Side-chain substitutions in a nanobody against a virulence factor domain

The target, from an alphaproteobacterial virulence factor domain-containing protein, has the sequence: MAKLSVLYWRDIPTLVEGRDKDGVKKVELSKRFSELVDMIAMQKGLVGTDQYLQNWKRKRLPDSDFSASQSVHDLVQEFEERYEKIRNDALTSLE

The starting nanobody has the sequence: QVQLVESGGGLVQPGRSLRLSCAASGYIFSFDPMAWYRQAPGKQRELVASIYGGATTNYADSVKGRFTISRDNGKNTVYLQMNSLKPEDTAVYYCNVPDIDYWGQGTQVTVSS

Predicted structure:
């Protein structure tokens, strides 16, 4: 049984974490996600402000019957495959 | 239980340097966002610097070019290198992990001749 969470900046995922009896697995998504965060933050004038930091939130997901390592890998792959949709949604929020 | 312990503060003359440390226990915050804030007497707490992921950093304009935030994930520790200190940098400095809303107790930095 693995406990899972994802760190978001607004609706952009950046870090996937899983915990089971064997320990904690954290995997950072590819840098294009953090670059997207930086771009949105810059265009909204949030860079260097408290408001930028207030947009970080951690969402807990339903527990997984798989290991933390397997579950984190699967989530990372899913997010990487959905990058273009995530990017398009974030860009639409600027409008 | 999560604890954040700041250290490295002190009294220094203008133009000197200090290095602050924020050591975490009870939580592994590799890649998590981390921030340094400061609060001078009678003033509101203000953001100084933040770091997240591998090396994404952000600085308040008043410290840009003088302060450097960094982390050592092997030691579960975040640092603030403060160069060219000015009297205006006098404050209690706090570390904060925004995504889990934890704060340290602070370390005093005093810059005075």
């Amino acid at each position: 049984m693995a406990k899972l969470s994802v760190l978001y900046w607004r609706d952009i995922p950046t870090l996937v974490e899983g915990r089971d009896k064997d320990g904690v697995k954290k995997v950072e998504l590819s840098k294009r996600f953090s670059e997207l965060v930086d771009m949105i933050a810059m265009q909204k004038g949030l860079v260097g402000t408290d408001q930028y930091l207030q947009n970080w939130k951690r969402k807990r997901l339903p527990d997984s019957d798989f290991s933390a390592s397997q579950s984190v890998h699967d989530l990372v792959q899913e997010f990487e495959e959905r990058y273009e949709k995530i990017r398009n949604d974030a860009l639409t929020s600027l409008e | 239980q999560v604890q954040l312990v700041e250290s490295g503060g002190g009294l220094v003359q203008p133009g000197r340097s200090l290095r602050l440390s924020c050591a975490a226990s009870g939580y592994i915050f590799s890649f998590d966002p981390m921030a340094w804030y400061r609060q001078a007497p009678g003033k509101q707490r203000e953001l100084v610097a933040s770091i997240y992921g591998g090396a994404t950093t952000n600085y308040a304009d008043s410290v840009k070019g003088r302060f450097t935030i960094s982390r050592d994930n092997g030691k579960n520790t975040v640092y603030l290198q403060m160069n060219s200190l000015k009297p205006e940098d006098t404050a209690v400095y706090y570390c904060n992990v925004p995504d889990i809303d934890y704060w340290g107790q602070g370390t005093q930095v005093t810059v005075s001749s």

The site spans target strands carrying Leu7, Leu15, Glu17, Lys26, Glu28 and Trp56 to Arg58, a loop at Val47 to Thr49, and a helical stretch from Asp50 to Gln54. Hereafter, residues belong to the binder unless marked as the target's, and numbering is sequential rather than by an antibody scheme. All structures and outcomes are computed, and none comes from experiment. Each variant is compared with the template, the best design so far.

With glutamine in place of Tyr52 in CDR2, the variant ranks worse. The tyrosine packs against target Ser34 and Trp56 and hydrogen-bonds to that serine's backbone. Glutamine yields no reliable pose, perhaps because it lacks the broad ring.

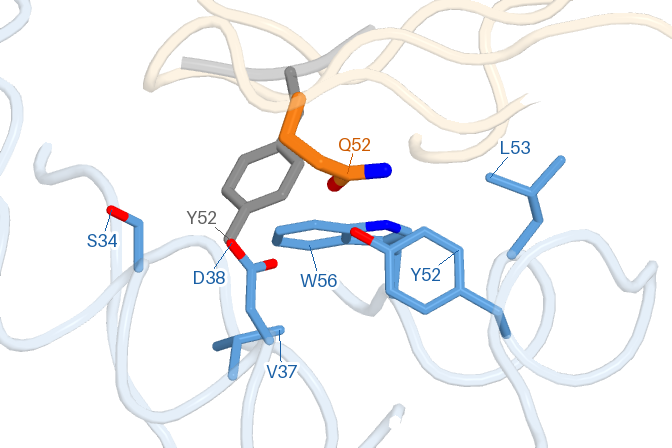
Glutamine replacing Tyr52, overlaid on the template's pose near target Ser34 and Trp56, with the old side chain gray, the new orange and the target blue. The close-ups each come from a single predicted structure, whose polar contacts are dashed; only those that persist from model to model count as bonds in the text.

Tryptophan in place of Asp32 in CDR1 ranks far worse. The aspartate forms a salt bridge with target Lys26, which a bulky, neutral ring cannot reproduce, and the variant cannot be placed with confidence.

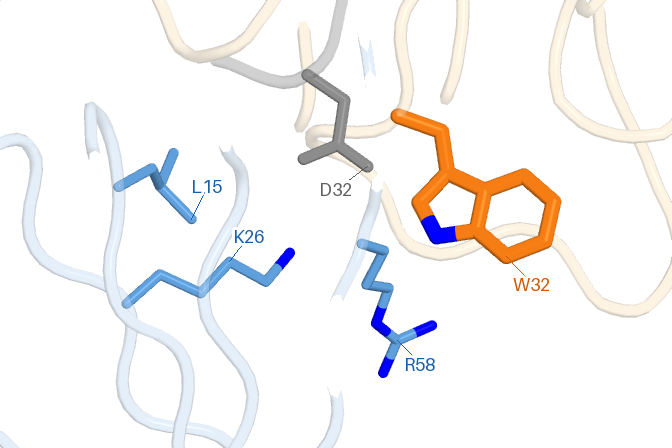
Tryptophan replacing Asp32, with target Leu15, Lys26 and Arg58.

Glutamate in place of Phe29 in CDR1 leaves the ranking about level. The phenylalanine only grazes target Lys26, whereas glutamate pairs with target Arg60, and Ser30 and Asp32 gain hydrogen bonds to target Arg58. However, Phe31 leaves target Leu15 and Glu28, and Ile28 loses its backbone bond to target Lys26. Gains and losses appear to cancel, and the template stands.

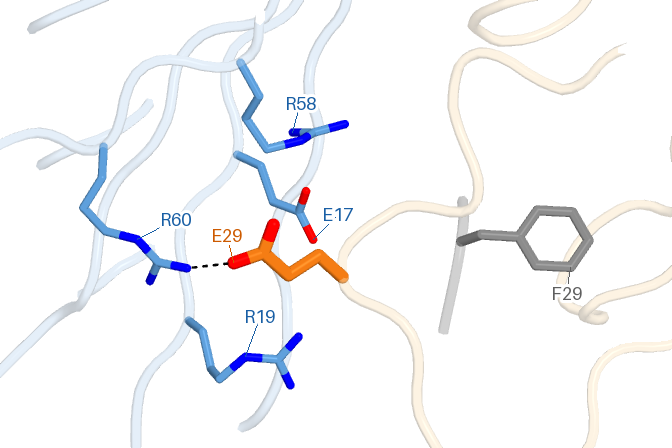
Glutamate replacing Phe29, with the old binder overlaid on the new pose near target Arg58 and Arg60.

The variant with serine in place of Asp99 in CDR3 ranks better and becomes the template. Aspartate lies against target Leu7, a poor partner for a charge. Serine instead packs on target Trp56 and Lys57 and makes a backbone-to-backbone hydrogen bond with target Arg58. A small, neutral side chain probably lets the main chains approach. In this template, Asp32 pairs with target Arg58.

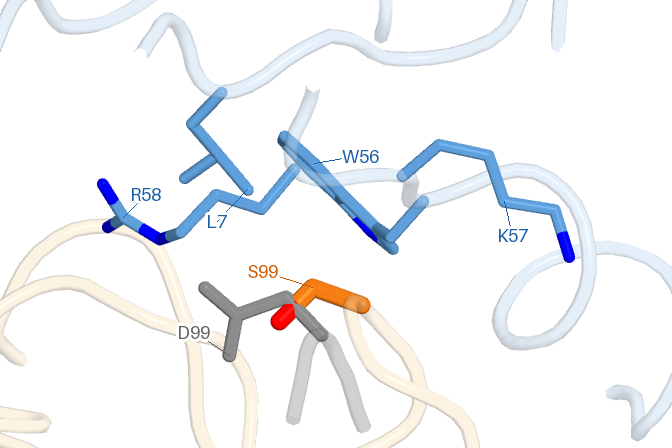
Serine replacing Asp99, with target Leu7, Trp56, Lys57 and Arg58.

Tyrosine in place of Asn58 in CDR2 makes no appreciable difference to the ranking and is set aside. Both side chains rest on target Gly48, so the ring finds no new partner.

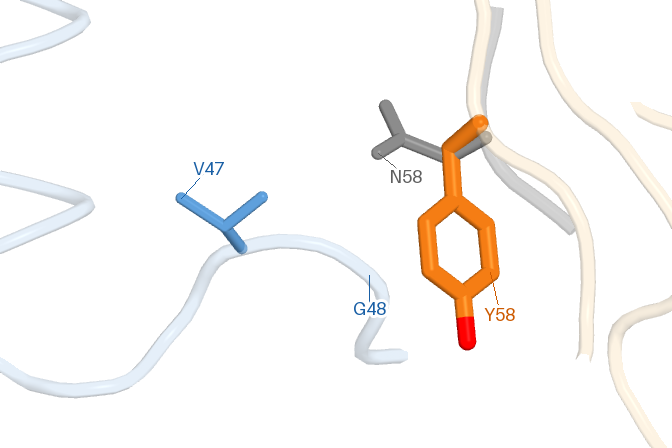
Tyrosine replacing Asn58, beside target Val47 and Gly48.

Aspartate in place of both Ile28 and Ser30, with glutamate in place of Asp32, gives a variant that ranks worse. Position 28 keeps its backbone bond to target Lys26, and Asp30 also bonds there through backbone. Glu32 forms salt bridges with target Lys26 and Arg58 but comes close to target Glu17. Repulsion between these acids may outweigh the extra pairing, although no single substitution can be blamed.

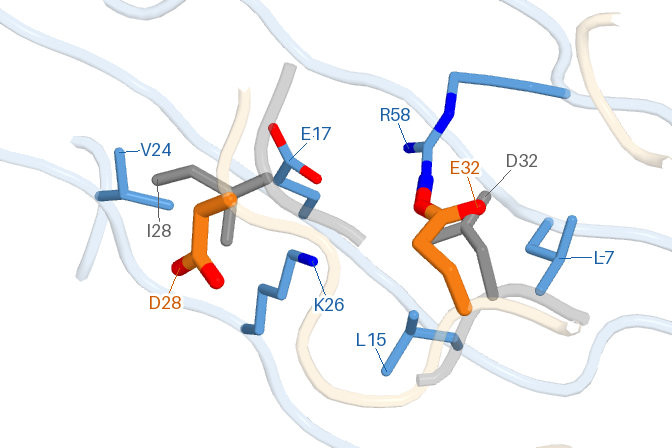
Glutamate replacing Asp32 and aspartate replacing Ile28, with target Glu17, Lys26 and Arg58.

A variant combining threonine in place of Tyr52, glycine in place of Ala55 and tyrosine in place of Ile100 ranks worse. Tyr100 in CDR3 gains hydrogen bonds to target Glu17 and Arg58, while position 55 has no persistent contact either way. Thr52 scarcely reaches target Tyr52, on which the original ring packs, and Tyr37 loses its packing on target Asp50. The lost packing is a plausible cause, though the effects are not separable.

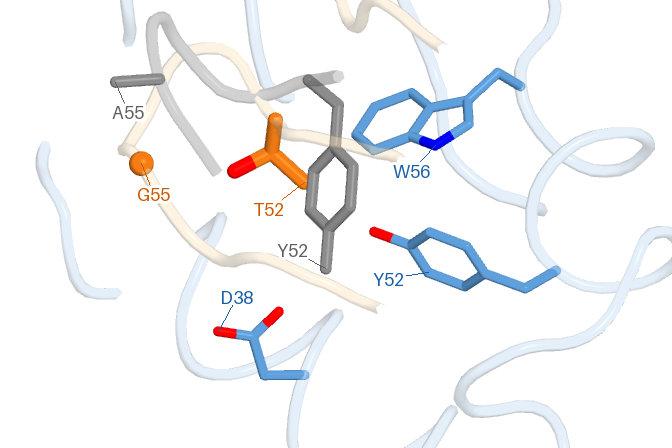
Threonine replacing Tyr52 and glycine replacing Ala55, with target Asp38, Tyr52 and Trp56.

Aspartate in place of Ser30, tyrosine in place of Asn58 and leucine in place of Ile100 together rank better, and all three enter the template. Asp30 turns a hydrogen bond with target Lys26 into a salt bridge. Leu100 packs on target Arg58, which isoleucine only brushes, and Tyr58 stays on target Gly48. Since Tyr58 alone makes little difference, the other two are likelier contributors, but neither is tested alone.

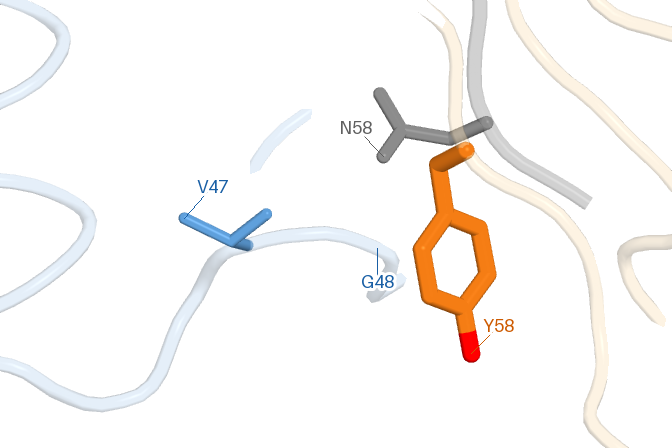
Tyrosine replacing Asn58 in the triple variant, with target Val47 and Gly48.

When asparagine stands in place of Phe31 in CDR1, the variant ranks worse. The ring packs across target Leu15, Lys26 and Glu28, whereas asparagine offers only a hydrogen bond to that glutamate. This seems poor compensation for uncovering the leucine and the carbon chains of the charged residues.

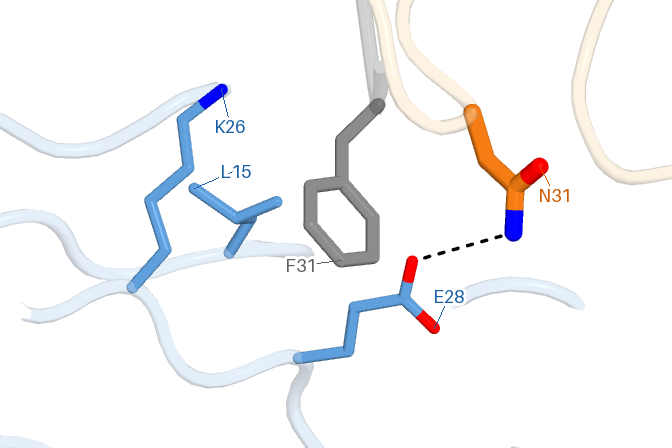
Asparagine replacing Phe31, with target Leu15, Lys26 and Glu28.

Tyrosine in place of Phe31 ranks about the same, and phenylalanine is retained. The new ring covers the same target residues, suggesting that aromatic surface matters here and a hydroxyl adds little.

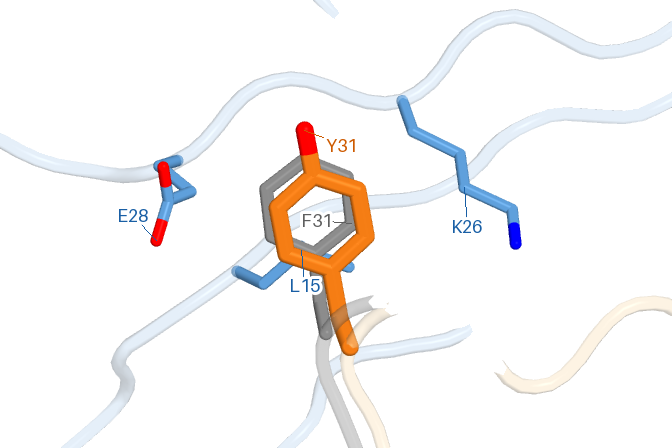
Tyrosine replacing Phe31, with target Leu15, Lys26 and Glu28.

With tyrosine in place of Asp32, the ranking is far worse. The substitution removes the acid that pairs with target Arg58, and no dependable pose emerges. Lost charge and added bulk may both contribute.

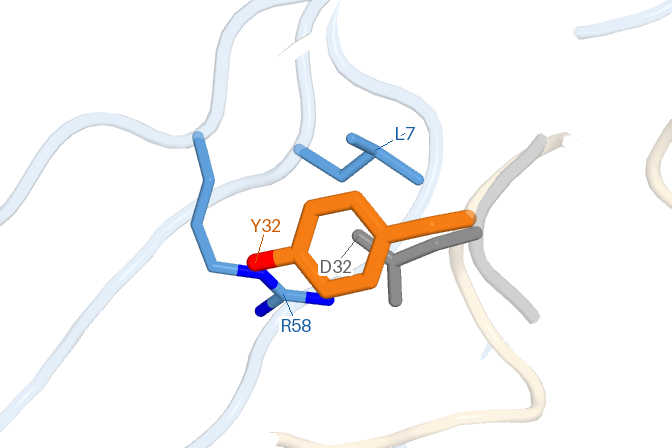
Tyrosine replacing Asp32, overlaid on the template's pose near target Leu7 and Arg58.

Aspartate in place of Pro33 in CDR1 ranks far worse. Proline packs against target Trp56 and restricts the loop's backbone. The variant's pose is uncertain, but a more flexible, charged residue is probably ill suited to this aromatic surface.

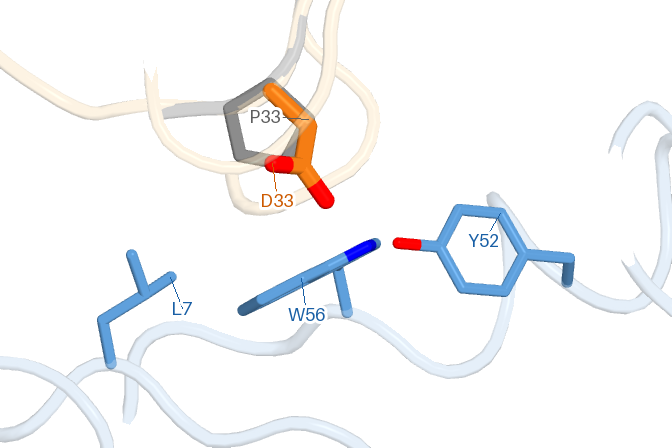
Aspartate replacing Pro33, overlaid on the template's pose near target Leu7, Tyr52 and Trp56.

Aspartate in place of Gly54 in CDR2 ranks better and is carried forward. Neither residue holds a steady contact with the target, so local contacts do not explain the gain. Elsewhere, Tyr27 gains packing on target Arg58, Pro33 reaches target Leu53 and Tyr37 hydrogen-bonds to target Gln54, while Ser99 loses packing on target Trp56. The effect may be indirect, through loop shape or overall charge.

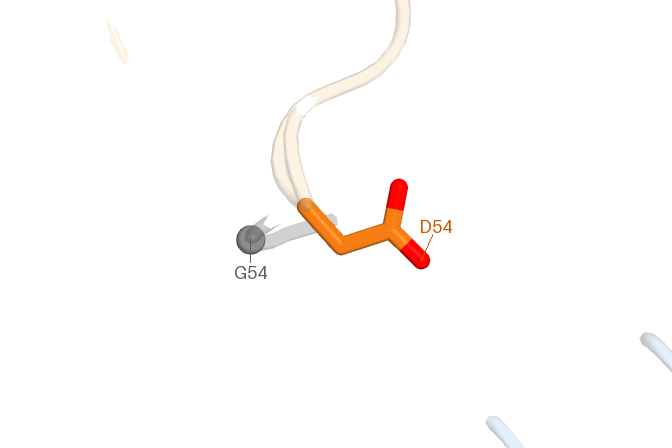
Aspartate replacing Gly54, with no target residue near enough to be drawn.

The variant with glycine in place of both Ser50 and Tyr52 and asparagine in place of Ser99 ranks far worse. In the template, Ser50 packs on target Leu53, Tyr52 covers target Tyr52, Leu53 and Trp56, and Ser99 pairs with the backbone of target Trp56 and Arg58. No trustworthy pose remains. The glycines remove packing surface and asparagine may crowd the strand, but their shares are unknown.

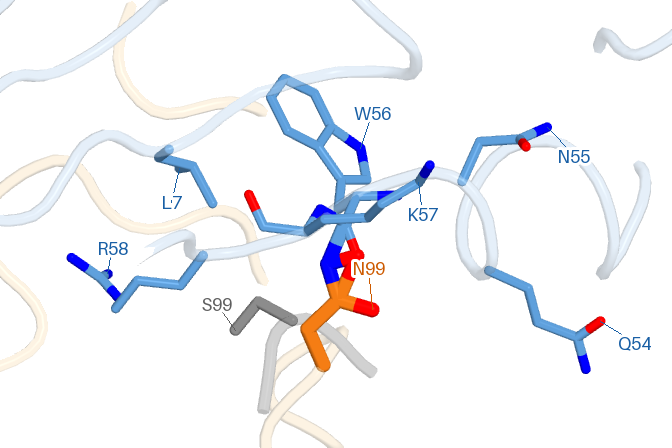
Asparagine replacing Ser99, with target Leu7 and Gln54 through Arg58.

Tryptophan in place of Asp32, now on the current template, ranks far worse. The acid it displaces pairs here with target Arg58, and again the pose is unresolved. The intervening substitutions apparently do not relieve the need for a compact acid.

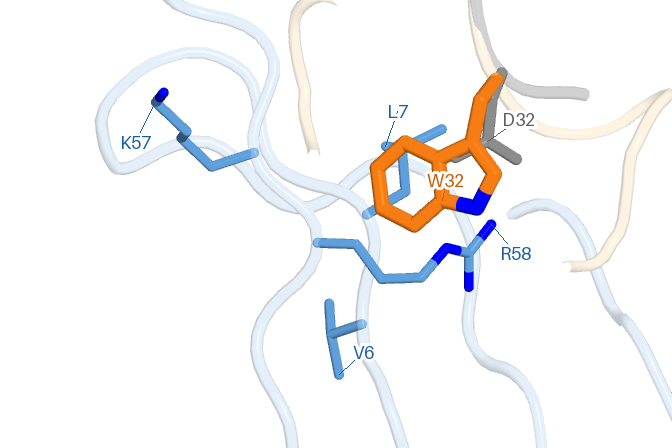
Tryptophan replacing Asp32, overlaid on the template's pose near target Leu7, Lys57 and Arg58.

Proline in place of Phe31, isoleucine in place of Pro33 and histidine in place of Tyr58 jointly rank far worse. The original residues pack, respectively, on target Leu15, Lys26 and Glu28, on target Leu53 and Trp56, and on target Val47 and Gly48. Moving the proline may distort CDR1, but with three substitutions and no credible pose, the cause stays open.

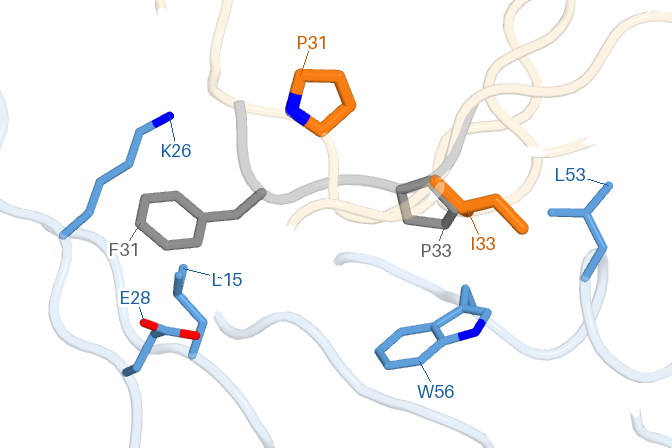
Proline replacing Phe31 and isoleucine replacing Pro33, overlaid on the template's pose near target Leu15, Leu53 and Trp56.

With valine in place of Ser99, the variant ranks far worse. Serine's backbone bonds to target Trp56 and Arg58 disappear, and valine makes only glancing contact. Asp30 also loses its salt bridge with target Lys26, though Asp32 gains one, and Tyr27 loses its hydrogen bond to target Glu17. The branched side chain probably holds the main chains apart.

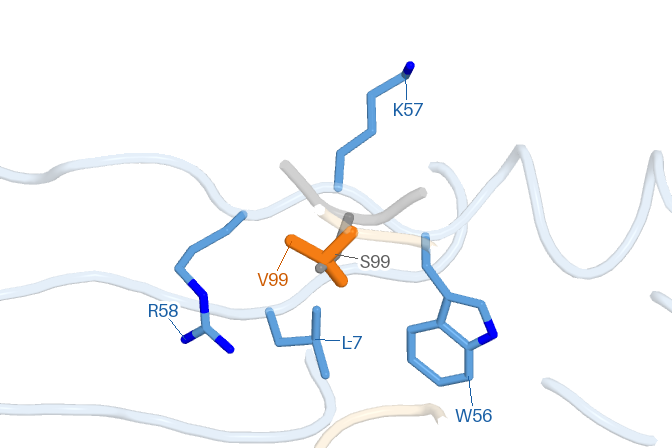
Valine replacing Ser99, with target Leu7, Trp56, Lys57 and Arg58.

The best design carries Asp30, Asp54, Tyr58, Ser99 and Leu100. It ranks far better than the start and has a confidently predicted interface. Its sequence is: QVQLVESGGGLVQPGRSLRLSCAASGYIFDFDPMAWYRQAPGKQRELVASIYGDATTYYADSVKGRFTISRDNGKNTVYLQMNSLKPEDTAVYYCNVPSLDYWGQGTQVTVSS

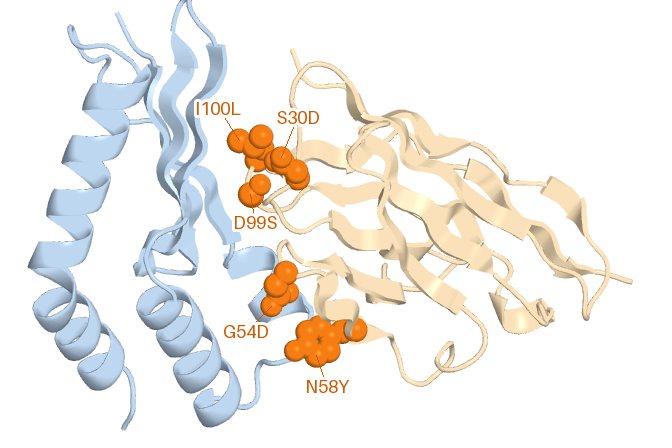
The final complex, with the target pale blue, the binder pale orange and side chains that differ from the start as orange spheres.

Against this target, the predictions favor a small, neutral serine at position 99, where the backbone pairs with target Trp56 and Arg58, and aspartate at 32, facing target Arg58. They favor an aromatic ring at 31 over target Leu15, with Pro33 and Tyr52 covering target Leu53 and Trp56. Tyr27 and framework Tyr37 add packing and hydrogen bonds, though neither is varied. Asp30 beside target Lys26 and Leu100 on target Arg58 are supported only in combination, and the benefit of Asp54 remains unexplained. The predictions disfavor bulky aromatics at 32, charge at 33, branching at 99, loss of the rings at 31 and 52 and, less certainly, an acid that reaches toward target Glu17.